Editing a minibinder against an NTF2 fold immunity protein domain-containing protein

The target was an NTF2 fold immunity protein domain-containing protein from an unclassified Lactobacillus.

Target sequence: MEQIDKRELENQIYSFMKEMNIWEVETEQKYSEVGIEDYGVEAGKKLKSIYDAYLTVKDRHLGRLPIPNAGFPPEYDLNCEKITNVTVLSSKKVKVETIWTHPVVEESKIKYRYIMINSNGKWLLDSKKMYSSVTQKWKGITF

Starting binder: MEFDKAEVYEAMSRFLEEVFDRGDREAIESVLDALVDAGDIELATIFWELYREFRHEYRRLWWRRR

All structures and binding effects described here came from computational prediction, not from laboratory measurement.

1. The first candidate modeled was T45A, E49K and E53R, and it appeared to impair binding severely. On binder helix 3, Thr45 and Glu49 had hydrogen-bonded to target Ser108 and Ser133 respectively, and Glu53 had formed a salt bridge with target Lys139. No reliable pose emerged, but a positive charge facing Lys139 was a plausible cause.

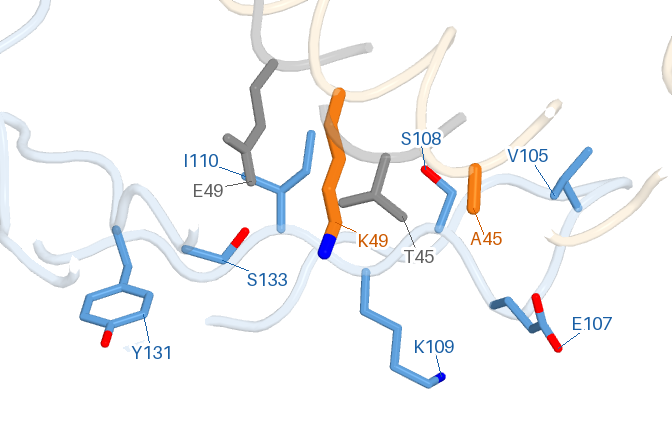
E49K and T45A near target Ser108, Ile110 and Ser133, with old side chains gray, new ones orange and target residues blue. Each close-up shows one of several predicted models, with close polar atoms joined by dashes; the text counts only contacts that most of the models share.

2. According to the prediction, I46R, Y58V and R60L made the binder worse at holding the target. Ile46 on helix 3 had rested against target Val134, while the tail loop's Tyr58 and Arg60 met target Asn69 and Leu62. The new placement was uncertain, though charged arginine probably suited nonpolar Val134 poorly.

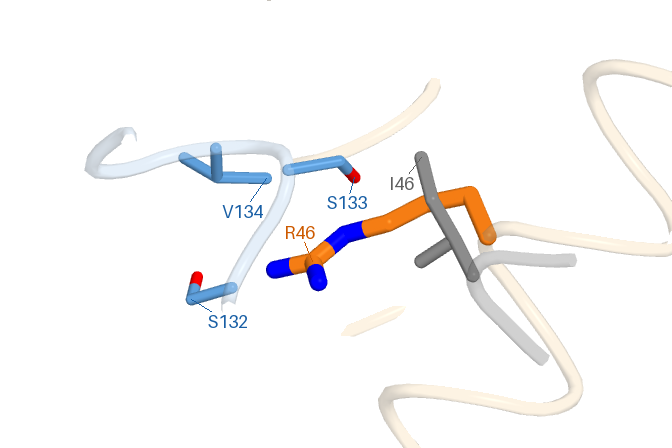
I46R beside target Ser132, Ser133 and Val134.

3. With R25N, I46L and E49F, the binder was expected to bind worse. It could not be positioned confidently. Asparagine lacked the charge that paired helix 2's Arg25 with target Glu28, and phenylalanine could not reproduce Glu49's hydrogen bonds to target Ser133, so either loss may have mattered.

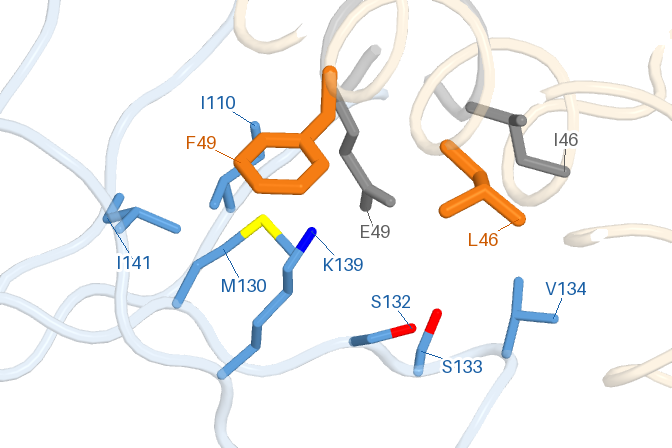
E49F and I46L near target Ile110, Ser133 and Val134.

4. The K5T, W48H and E49P candidate was predicted to perform on par with the starting design, which was retained. Binder His48 kept tryptophan's contacts with target Pro73, Trp100 and His102, but not Ile110. Binder Pro49 touched Ile110 without bonding to target Ser133. The pose shifted, and helix 1's Thr5 settled against target Val134, perhaps compensating.

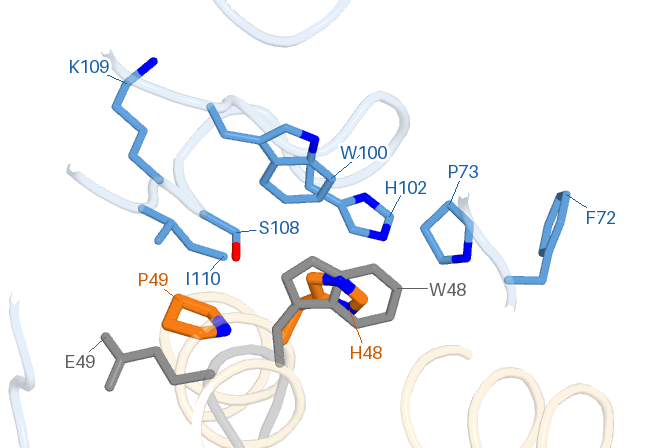
W48H and E49P near target Pro73, Trp100, His102 and Ile110.

5. Judged against the starting design, I41P, E57R and R60M gave a firmer predicted hold and were carried forward. Binder Pro41 kept isoleucine's contact with target Glu107 and added Ser108. Proline often fits the start of a helix, which may have helped helix 3. Binder position 57 still had no steady partner, and Met60 gave up target Leu62, only grazing Ile67.

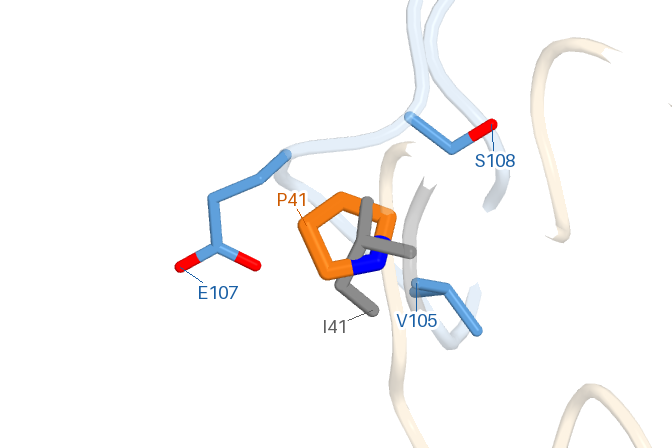
I41P beside target Val105, Glu107 and Ser108.

6. Modeled next were P41H, E53L and H56Y, which appeared to weaken binding greatly. Besides replacing the new proline, they removed the salt bridge to target Lys139 and the helix 3 histidine that hydrogen-bonded to target Glu75 and Thr142. Without a dependable pose, the main cause stayed unclear.

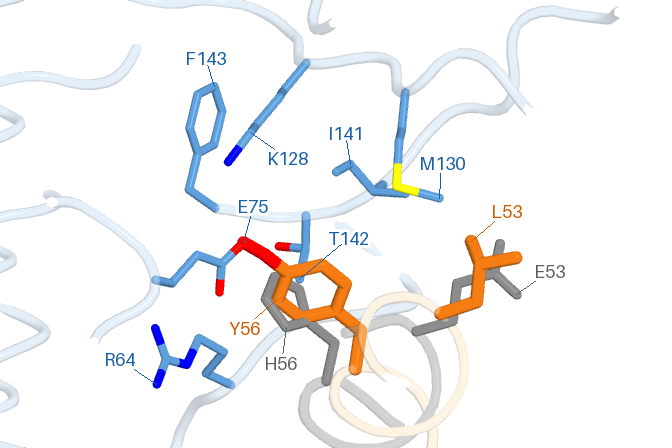
H56Y and E53L near target Arg64, Glu75, Met130 and Thr142.

7. The prediction had Y51S, H56Y and W62Q making the binder far worse at holding the target. Binder Tyr51 had only brushed the target, and Trp62 had leaned on target Asn69. No convincing complex resulted; tyrosine may have been too long to reproduce His56's hydrogen bonds beside target Arg64 and Phe143.

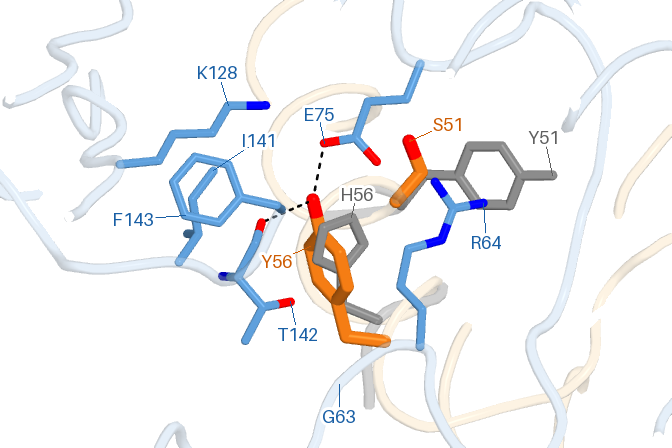
H56Y and Y51S, with target Arg64, Glu75, Thr142 and Phe143.

8. With E49M, Y51F and E53R, computed binding was far worse. Binder Met49 lay against target Ile110, Met130 and Ser132 but lost the hydrogen bonds to Ser133, while binder Phe51 had no lasting contact. Arg53 put a positive charge near target Lys139, probably turning attraction into repulsion.

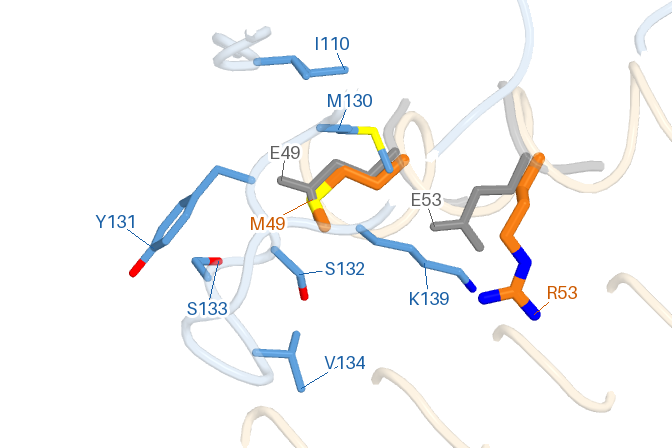
E49M and E53R near target Met130, Ser133 and Lys139.

9. The K5D, P41A and H56W candidate was predicted to perform far below the best design so far. Its placement was unresolved. Binder Lys5 had been marginal, so likelier causes were losing proline's fit against target Glu107 and Ser108, or forcing bulky tryptophan into His56's site.

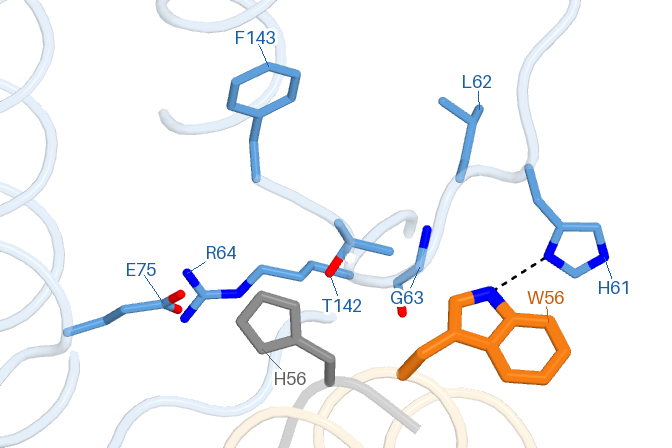
H56W near target Arg64, Glu75 and Thr142.

10. Against the best design so far, A44R, E49Q and R52D gave a much looser predicted hold. On helix 3, Ala44 had touched target Val105, and Arg52 had lain along target Glu75 and Trp100 while hydrogen-bonding to Tyr112. No trustworthy pose emerged, but Glu75 may have repelled the aspartate, and binder Arg44 may have been crowded.

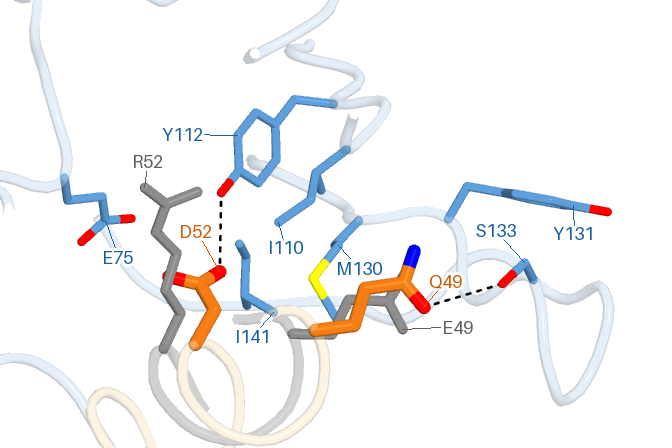
E49Q and R52D near target Glu75, Tyr112 and Ser133.

11. When A44V, W62G and W63Y were modeled, they appeared to enhance binding, and all were kept. Binder Val44 reached target His102 and Ser108, suggesting that a slightly larger nonpolar group filled spare room. In the binder's tail, Gly62 lost target Asn69, while Tyr63 nestled against target Ile36 and Ile67. Either region could have supplied the gain.

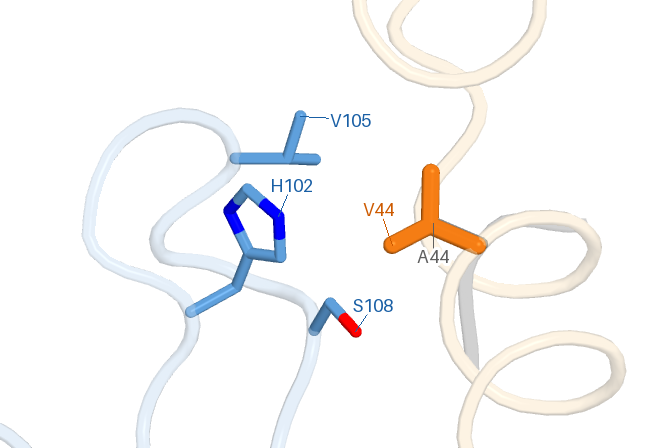
A44V beside target His102, Val105 and Ser108.

12. According to the prediction, R25L, G39M and T45P left the binder far worse at holding the target. No new contacts could be assigned reliably. Leucine could not keep Arg25's polar links to target Glu28 and Ser32. Proline removed the Thr45 hydroxyl that bonded to target Ser108 and may have distorted helix 3.

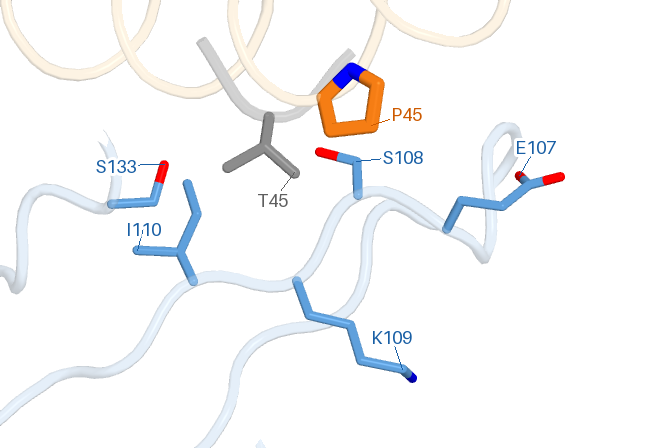
T45P near target Glu107, Ser108 and Ile110.

13. With A6K, R52E and R66F, the binder was expected to bind worse. Binder Glu52 lost arginine's hydrogen bond to target Tyr112 and sat close to target Glu75. Repulsion between the two acids was the likeliest explanation, since binder Lys6 and Phe66 only skimmed the target.

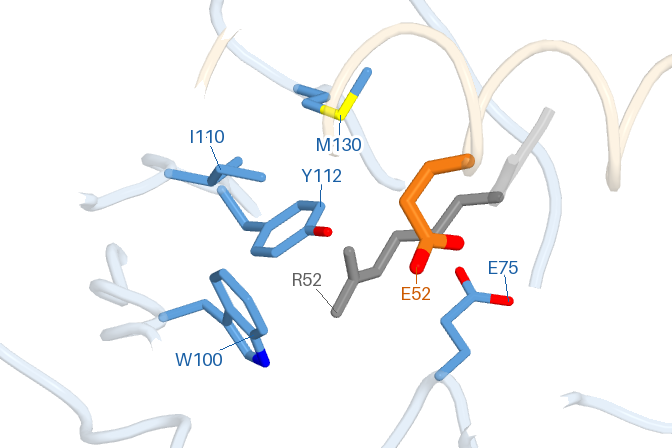
R52E near target Glu75, Trp100 and Tyr112.

14. The R25Y, P41Y and E49H candidate performed far worse in prediction than the best design so far. Binder Tyr25 lost the links to target Glu28 and Ser32, and Tyr41 no longer met target Ser108. His49 kept only target Met130, dropping the Ser133 hydrogen bonds. These rings apparently replaced the polar pairings poorly.

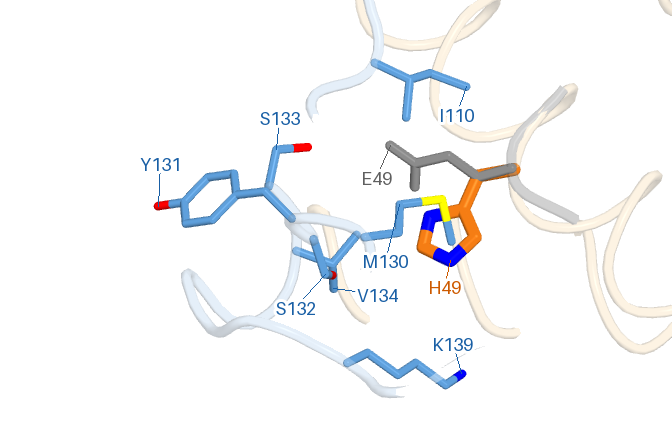
E49H near target Ile110, Met130 and Ser133.

15. Compared with the best design so far, L32R, W48T and R52Q gave a firmer modeled hold and were adopted. On helix 2, Arg32 hydrogen-bonded to the backbone of target Phe72, which leucine had hardly reached. Binder Thr48 kept target Trp100 and traded Pro73 and His102 for Ile110. Binder Gln52 stayed against target Glu75 but lost Trp100 and Tyr112. The new backbone bond may have helped outweigh those losses.

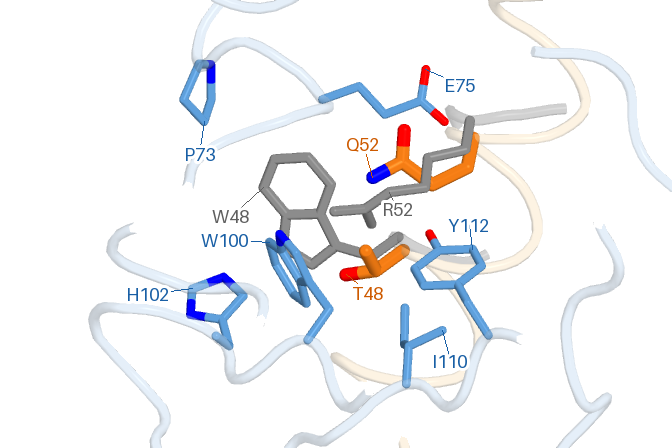
W48T and R52Q near target Glu75, Trp100, Ile110 and Tyr112.

16. Modeling T45S, E53L and R55A suggested sharply impaired binding. Binder Ser45 preserved the hydrogen bonds to target Ser108. Leu53 still touched target Met130 and Lys139 but had no salt bridge, and Ala55 lost arginine's links to target Glu24 and Pro73. Binder Glu49 also let go of target Ser133, so lost polar pairing was the probable cause.

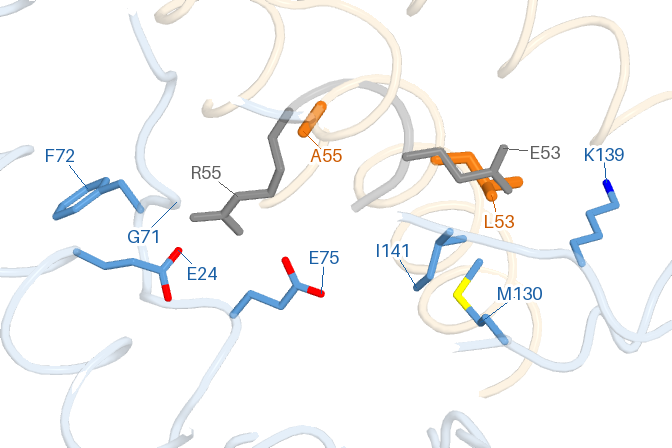
R55A and E53L near target Glu24, Met130 and Lys139.

17. By the prediction, Y9E, Q52R and R55S made the binder better at holding the target, and they were carried forward. Restored Arg52 regained target Trp100 and Tyr112, and its charge plausibly suited Glu75. Binder Ser55 gave up the bridge to target Glu24, evidently dispensable here, while its backbone bonded to target Asn69. On helix 1, Glu9 kept tyrosine's contact with target Val134.

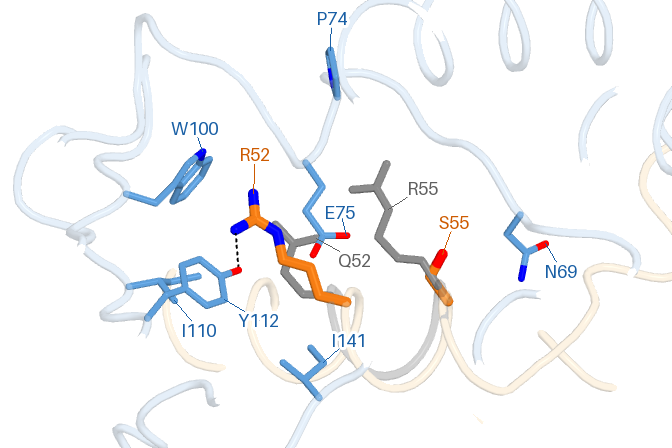
R55S and Q52R near target Asn69, Glu75, Trp100 and Tyr112.

18. With F3Y, L61K and R64K, the binder was expected to bind about equally well, and the edits were not kept. Binder loop positions 3 and 61 had no steady partners before or after. Lys64 lost arginine's salt bridge to target Glu37, perhaps offset by a new bond to Glu37 from binder Gly62's backbone.

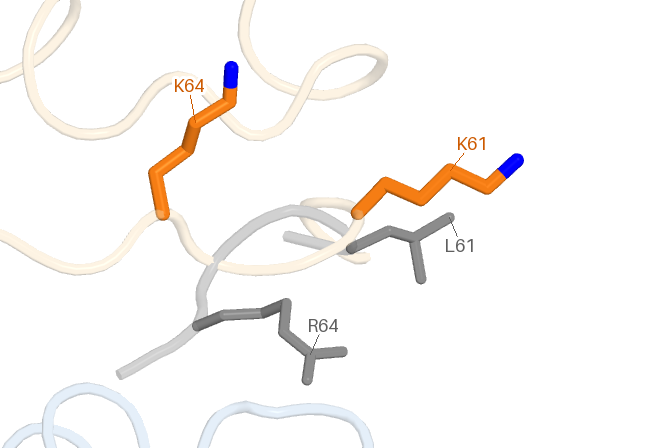
R64K and L61K, with the old binder laid onto the new pose and no target residue near enough to draw.

Candidate 17 was the best overall, with predicted binding far better than at the start: MEFDKAEVEEAMSRFLEEVFDRGDREAIESVRDALVDAGDPELVTIFTELYREFSHRYRMLGYRRR

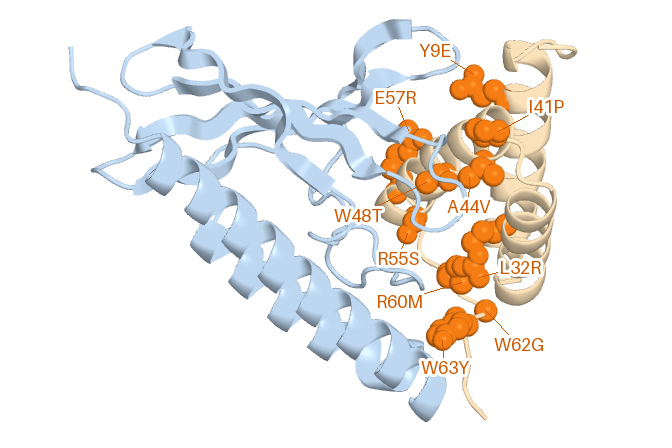
The final complex, with the target pale blue, the binder pale orange and side chains that differ from the start as orange spheres.

The predictions favored an interface carried by binder helix 3, although edits always came in groups, so each preference is an inference. Its polar core was Thr45 facing target Ser108, Glu49 facing Ser133, Arg52 facing Glu75 and Tyr112, Glu53 facing Lys139, and His56 facing Glu75 and Thr142. Compact Pro41 and Val44 suited the target's His102 to Ser108 loop, while helix 2 arginines at 25 and 32 reached target Glu28 and the Phe72 backbone. Binder positions 48 and 55 accepted small polar side chains.

The predictions disfavored acids at binder position 52, arginine or leucine at 53, larger aromatics at 56, and replacing Arg25. They also favored keeping Glu49, whose replacement was tolerated only with proline in a shifted pose.